A phenylalanine on a loop, set beside a stretch of β-strands, is the landmark of this site on a DUF3168 domain-containing protein from Pseudoclavibacter.

Target sequence: MARVTPPDLELWLADYGRSQLPGVMLGNKFPGGELPDGLIVIQDFSGIKTPPLSFERRVGFTVIAGTRSNDKPAGDLARLALGIFSDPYLPFLDGPITSIDDDDIIGPERVAETQDRARCYFTVGYTVVGST

Starting binder, an 81-residue helical minibinder: SLDELKEAAEKIKSSEAFKRKPDDPEEAFDEMEALKEVMGRMQAALAELKARNPNDPEYQELKRLQMEFLDLYMEFQRIQQ

All structures and binding outcomes here are computed, with no measurement behind them. At the outset, the binder's second helix lies against that phenylalanine, target Phe45, and reaches target Arg58 and Ile106. Its third helix crosses target Tyr121, Gln43 and Phe30. Each candidate alters the best design so far, and substitutions always refer to the binder.

## Candidate 1: positions 66 and 70

With p.Gln66Leu and p.Leu70Met, the binder is expected to bind less tightly. Originally, binder Gln66 grazes target Tyr121 and Thr123, while binder Leu70 rests on that tyrosine. The variant cannot be placed reliably, so the cause stays open. The starting design stands.

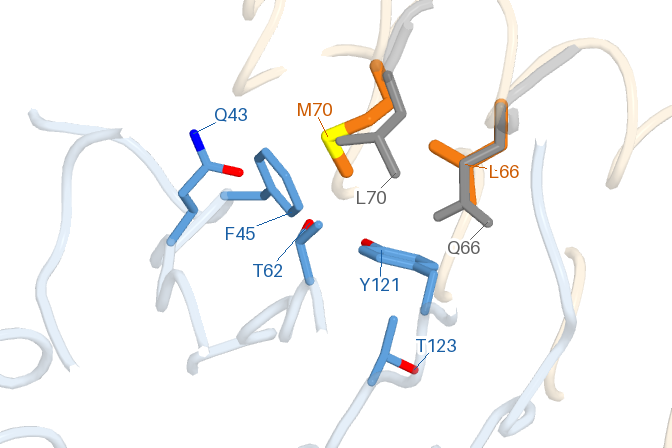
Substitutions p.Gln66Leu and p.Leu70Met near target Phe45, Tyr121 and Thr123, with old side chains gray, new ones orange and target residues blue. These views use one predicted model apiece and draw its polar contacts as dashes; the discussion ignores those that don't recur across predictions.

## Candidate 2: positions 70 and 74

The predicted outcome for p.Leu70Phe with p.Met74Ile is a loss. Binder Leu70 and Met74 meet target Tyr121 and Phe30, respectively, but their replacements yield no dependable model of the complex. Both remain hydrophobic, so shape may be at fault. Neither is kept.

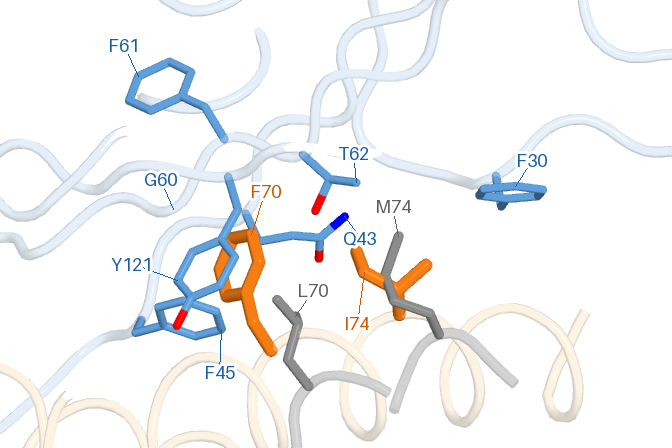
Substitutions p.Leu70Phe and p.Met74Ile near target Phe30, Gln43 and Tyr121.

## Candidate 3: position 74

If p.Met74Phe is introduced, the predicted verdict is a large improvement. Where methionine reaches only target Phe30, phenylalanine also covers target Val41, Gln43 and Thr62. The broad, rigid ring probably fills this patch better, and nearby binder Gln77 settles against target Lys29. This becomes the best design so far.

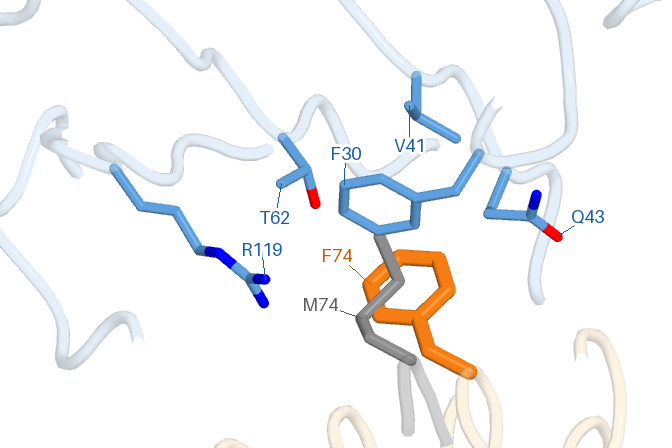
Substitution p.Met74Phe among target Phe30, Val41, Gln43 and Thr62.

## Candidate 4: positions 40 and 59

The variant with p.Gly40Trp and p.Tyr59Leu shows essentially unchanged predicted binding. Tryptophan lies against target Phe45, Ser46 and Arg58 and hydrogen-bonds to the serine, whereas leucine gives up a faint touch on target Ile106. Binder Leu70 and Tyr73 lose hold of target Phe45, perhaps offsetting the added surface. The pair is set aside.

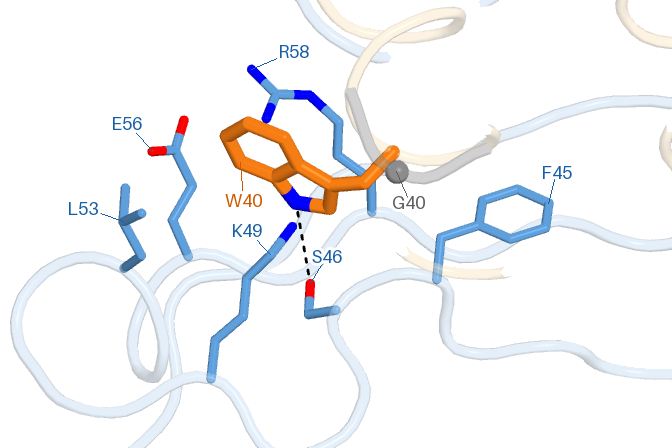
Substitution p.Gly40Trp beside target Phe45, Ser46 and Arg58.

## Candidate 5: position 39

The p.Met39Lys mutant should bind far less avidly than the best design so far. Methionine sits against target Phe45, and with lysine no trustworthy complex emerges. Burying a charge at this hydrophobic contact is probably costly. Methionine stays.

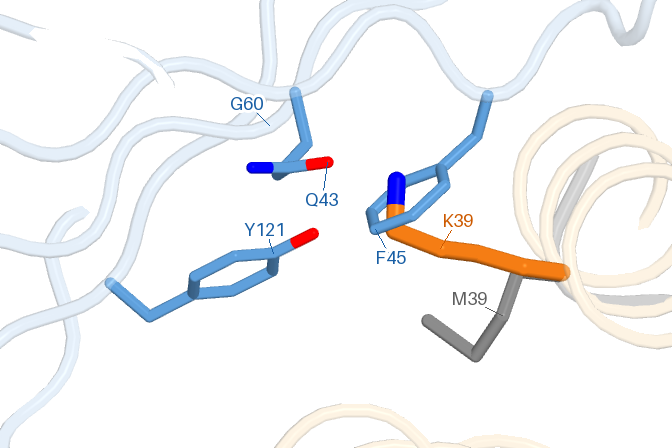
Substitution p.Met39Lys, overlaid on the earlier design's pose, near target Gln43, Phe45 and Tyr121.

## Candidate 6: positions 59 and 63

With p.Tyr59Phe and p.Lys63Ala, the binder is expected to bind about as tightly. Binder Tyr59 only brushes target Ile106, and binder Lys63 forms a salt bridge with target Glu109. Neither replacement maintains a contact, suggesting that the bridge is worth little, as is common where water competes. Neither is adopted.

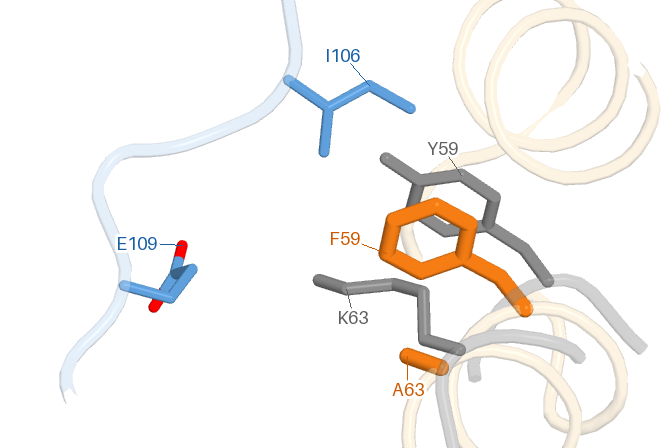
Substitutions p.Tyr59Phe and p.Lys63Ala near target Ile106 and Glu109.

## Candidate 7: positions 43 and 66

For p.Gln43Met with p.Gln66His, the computed outcome is a gain. Methionine retains glutamine's contact with target Arg58 and adds target Phe45, Val59 and Thr123. Histidine turns a marginal contact with target Tyr121 into close packing and a hydrogen bond. Either could be responsible, and both are carried forward.

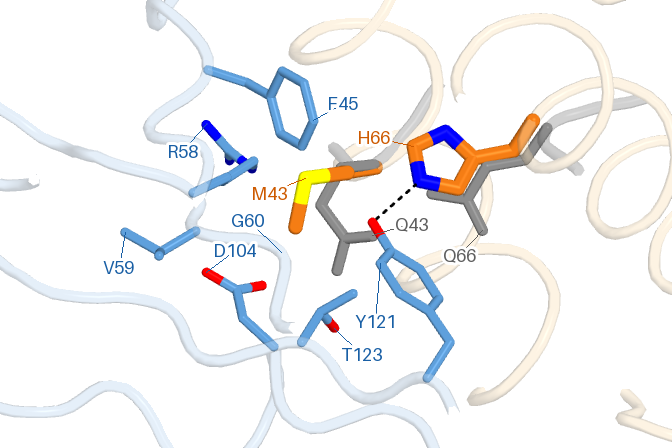
Substitutions p.Gln43Met and p.Gln66His among target Phe45, Arg58, Val59, Tyr121 and Thr123.

## Candidate 8: positions 43 and 67

Introducing p.Met43Gln and p.Met67Ala brings a large predicted impairment. Glutamine loses target Val59 and hydrogen-bonds to target Tyr121, while binder His66 loses its own bond to that tyrosine. Alanine is too short to replace methionine against target Val111 and Tyr121. Lost hydrophobic cover is a plausible cause, and both methionines stay.

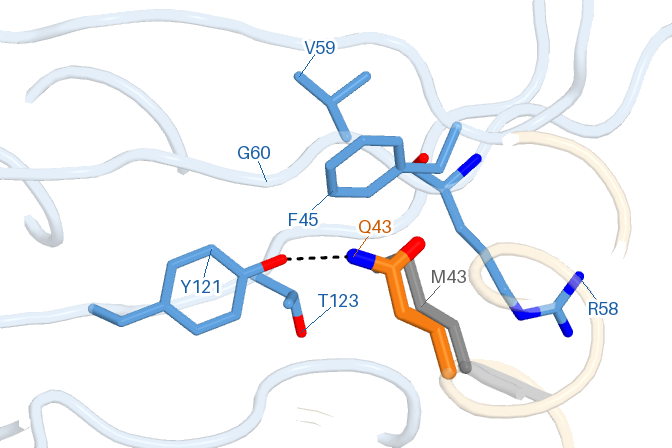
Substitution p.Met43Gln near target Phe45, Arg58, Val59 and Tyr121.

## Candidate 9: position 74

The p.Phe74Met variant shows sharply reduced binding in the prediction. Methionine still reaches target Phe30, Val41 and Thr62 but misses target Gln43, to which binder Tyr73 also loses a hydrogen bond. This reversal isolates the value of the ring in a second background. Phenylalanine is retained.

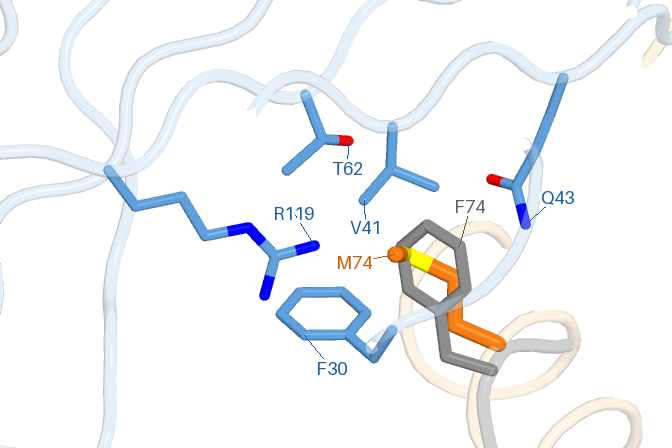
Substitution p.Phe74Met among target Phe30, Val41, Gln43 and Thr62.

## Candidate 10: positions 38 and 70

The mutant with p.Val38Ile and p.Leu70Asn should bind more avidly. Asparagine trades leucine's contact with target Tyr121 for hydrogen bonds to target Gln43 and Thr62. A small amide plausibly suits these polar neighbors, though binder residue 38, which stays clear of the target, could contribute indirectly. Both are kept.

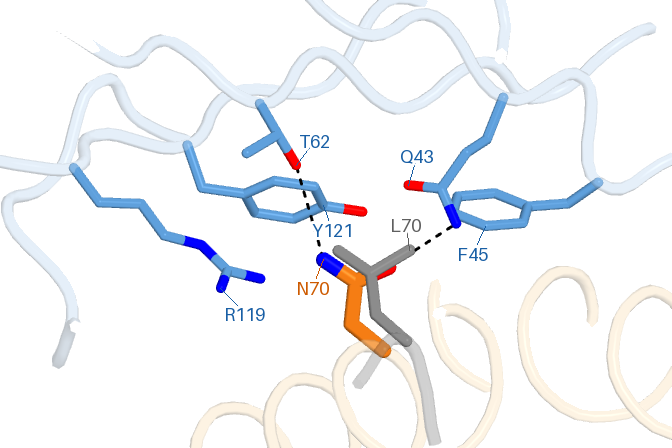
Substitution p.Leu70Asn near target Gln43, Thr62 and Tyr121.

## Candidate 11: positions 50 and 66

With p.Lys50Glu and p.His66Val, the binder is expected to bind far less tightly, and no credible pose is found. Lysine hydrogen-bonds to the backbone of target Ile105, a donor role glutamate cannot fill. Valine lacks both the ring that histidine sets against target Phe45 and Tyr121 and its capacity to bond to the tyrosine. Either loss may matter, and the pair is dropped.

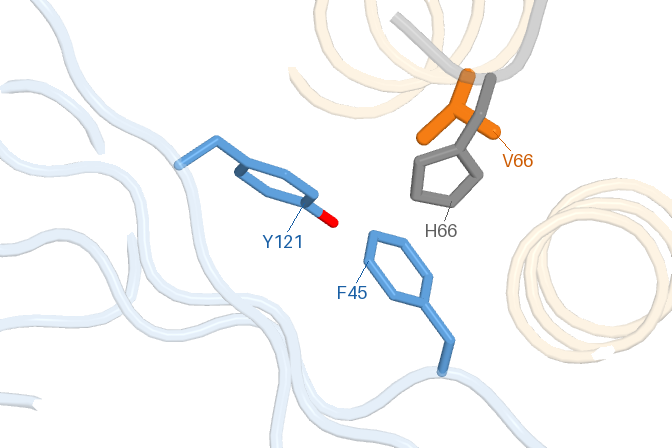
Substitution p.His66Val beside target Phe45 and Tyr121.

## Candidate 12: positions 36 and 44

The predicted outcome for p.Lys36Ser with p.Ala44Arg is a heavy loss. Serine scarcely reaches target Phe45, where lysine's long chain rests. Arginine replaces alanine's contact with target Arg58 by bringing two positive charges together. Repulsion and lost packing may both count, and neither substitution is retained.

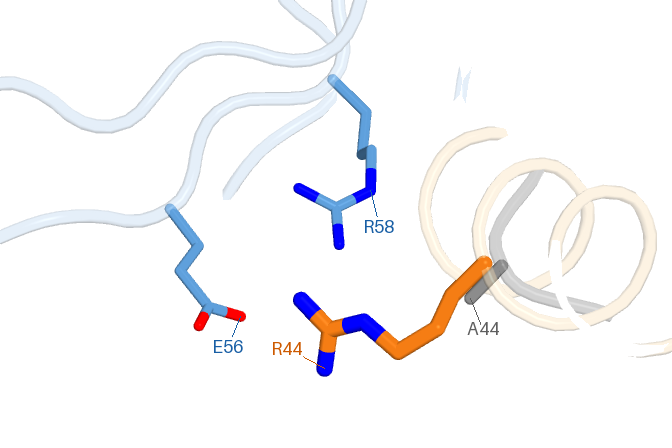
Substitution p.Ala44Arg near target Glu56 and Arg58.

## Candidate 13: positions 29 and 40

If p.Phe29Leu and p.Gly40Phe are introduced, the predicted verdict is little change. Leucine forfeits a light touch on target Ile48. Phenylalanine covers target Phe45, Ser46 and Arg58, much more than glycine does, but binder Asn70 loses its bond to target Thr62. Again, bulk at binder position 40 brings no evident net benefit, and the pair is left out.

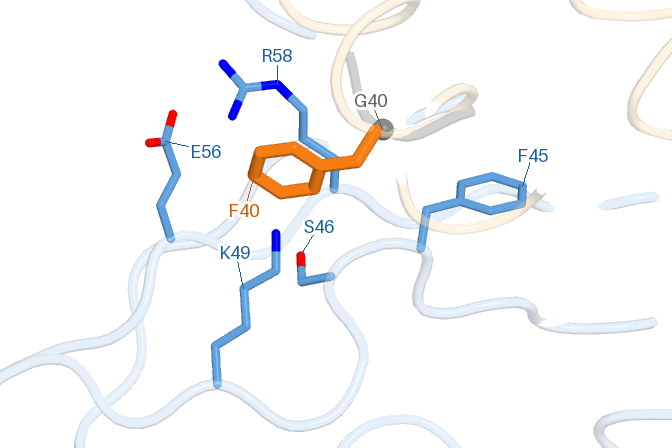
Substitution p.Gly40Phe beside target Phe45, Ser46 and Arg58.

## Candidate 14: positions 16 and 31

The variant with p.Glu16Asp and p.Glu31Lys shows improved predicted binding. Neither position, one in a loop and one in the second helix, engages the target before or after, so contacts do not explain the result. Both are carried forward.

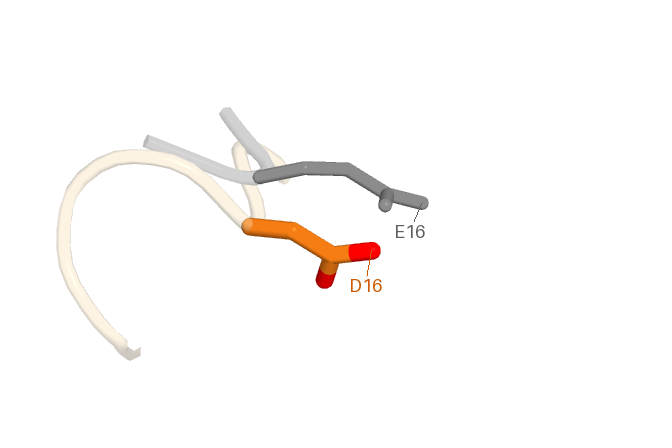
Substitution p.Glu16Asp, with no target residue close enough to be drawn.

## Candidate 15: positions 34 and 63

The mutant with p.Ala34Glu and p.Lys63Phe should bind more avidly. Binder residue 34 makes no lasting target contact in either form. Phenylalanine exchanges lysine's salt bridge for packing against target Ile106, Glu109, Val111 and Tyr121. Covering this largely hydrophobic patch is the likelier explanation, although it is not tested alone. Both are kept.

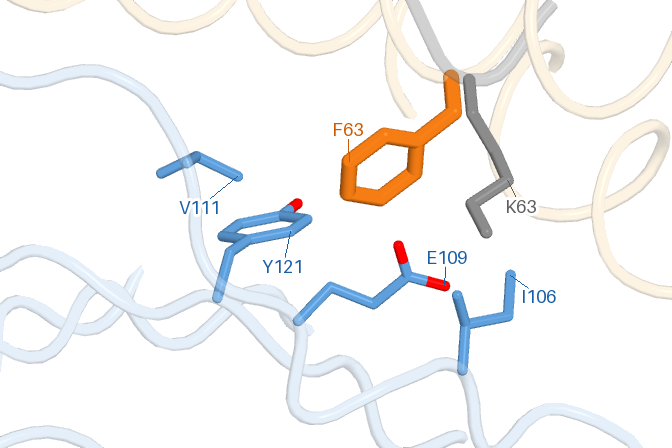
Substitution p.Lys63Phe among target Ile106, Glu109, Val111 and Tyr121.

## Candidate 16: positions 73 and 74

With p.Tyr73Phe and p.Phe74Ile, the binder is expected to bind much less tightly. Binder residue 73 keeps target Gln43 and gains target Phe45. Isoleucine, however, touches only target Phe30, abandoning target Val41, Gln43 and Thr62. Losing the ring at binder position 74 probably dominates, given the methionine results. The pair is discarded.

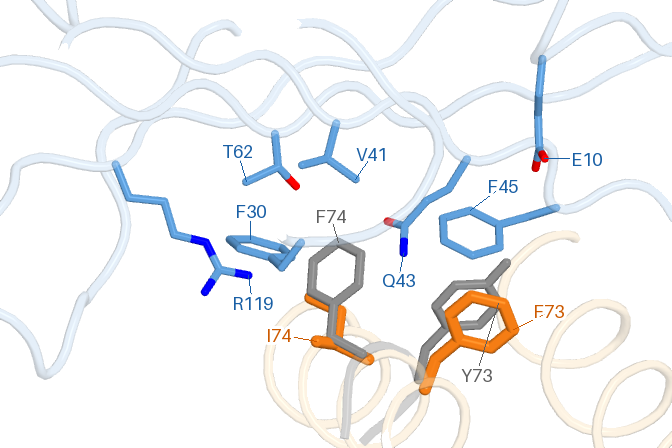
Substitutions p.Tyr73Phe and p.Phe74Ile near target Phe30, Val41, Gln43, Phe45 and Thr62.

## Candidate 17: positions 63 and 73

For p.Phe63Ala with p.Tyr73Trp, the computed outcome is a large loss. Alanine vacates the patch around target Ile106, Val111 and Tyr121, while tryptophan, like tyrosine, leans on target Gln43. Alanine was tolerated in place of lysine earlier, so the cost may lie in surrendering phenylalanine's packing, or in tryptophan's bulk. Neither is adopted.

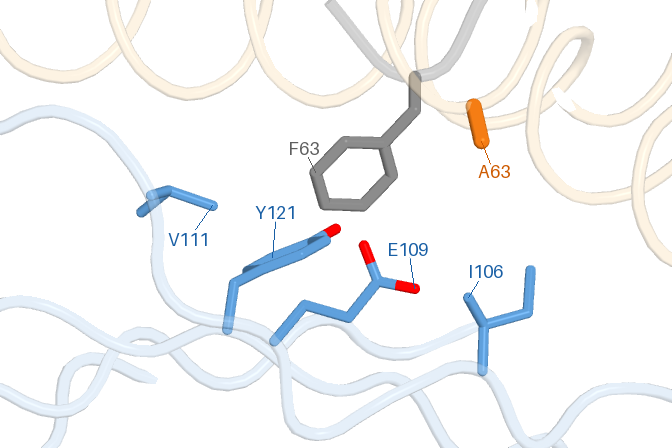
Substitution p.Phe63Ala near target Ile106, Glu109, Val111 and Tyr121.

## Candidate 18: position 36

If p.Lys36Arg is introduced, predicted binding stays about the same. Both long, positively charged side chains lie against target Phe45 and appear interchangeable there. Lysine remains.

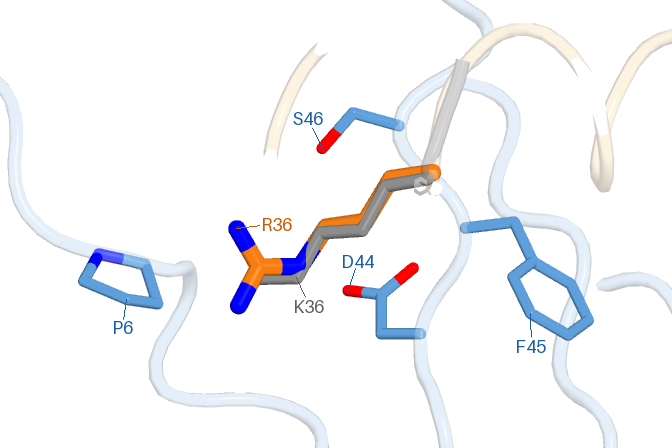
Substitution p.Lys36Arg near target Asp44, Phe45 and Ser46.

## What the target wants

The overall best design is candidate 15, predicted to bind far better than the start, with a confidently modelled interface. It carries p.Glu16Asp, p.Glu31Lys, p.Ala34Glu, p.Val38Ile, p.Gln43Met, p.Lys63Phe, p.Gln66His, p.Leu70Asn and p.Met74Phe.

Final sequence: SLDELKEAAEKIKSSDAFKRKPDDPEEAFDKMEELKEIMGRMMAALAELKARNPNDPEYQELFRLHMEFNDLYFEFQRIQQ

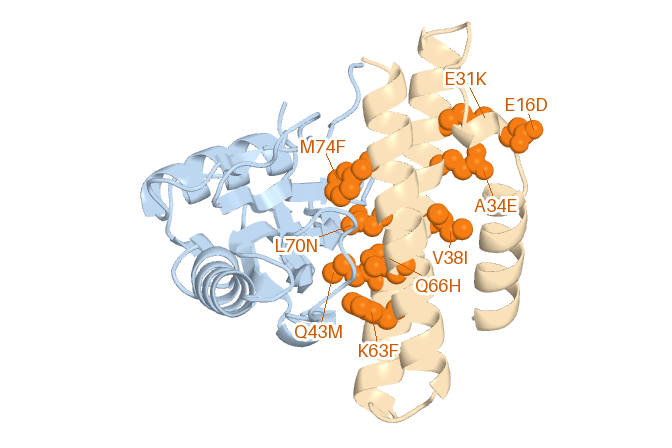
The final complex, with the target pale blue, the binder pale orange and side chains that differ from the start as orange spheres.

The predictions most clearly favor phenylalanine at binder position 74, over target Phe30, Val41, Gln43 and Thr62, and methionine at binder position 39, against target Phe45. That target ring accepts either lysine or arginine from binder position 36.

Paired substitutions give less certain support to phenylalanine at binder position 63 and methionine at 67 over target Val111 and Tyr121, and to methionine at 43 beside target Arg58. They also favor well-placed hydrogen bonds: binder His66 to target Tyr121, binder Asn70 to target Gln43 and Thr62, and binder Lys50 to the backbone of target Ile105.

The predictions argue against lysine at binder position 39, removing the ring at 74 and, more tentatively, trimming the hydrophobic side chains at 63 and 67 or placing a positive charge at 44 beside target Arg58. Extra aromatic bulk at binder position 40 adds contact without any evident predicted reward.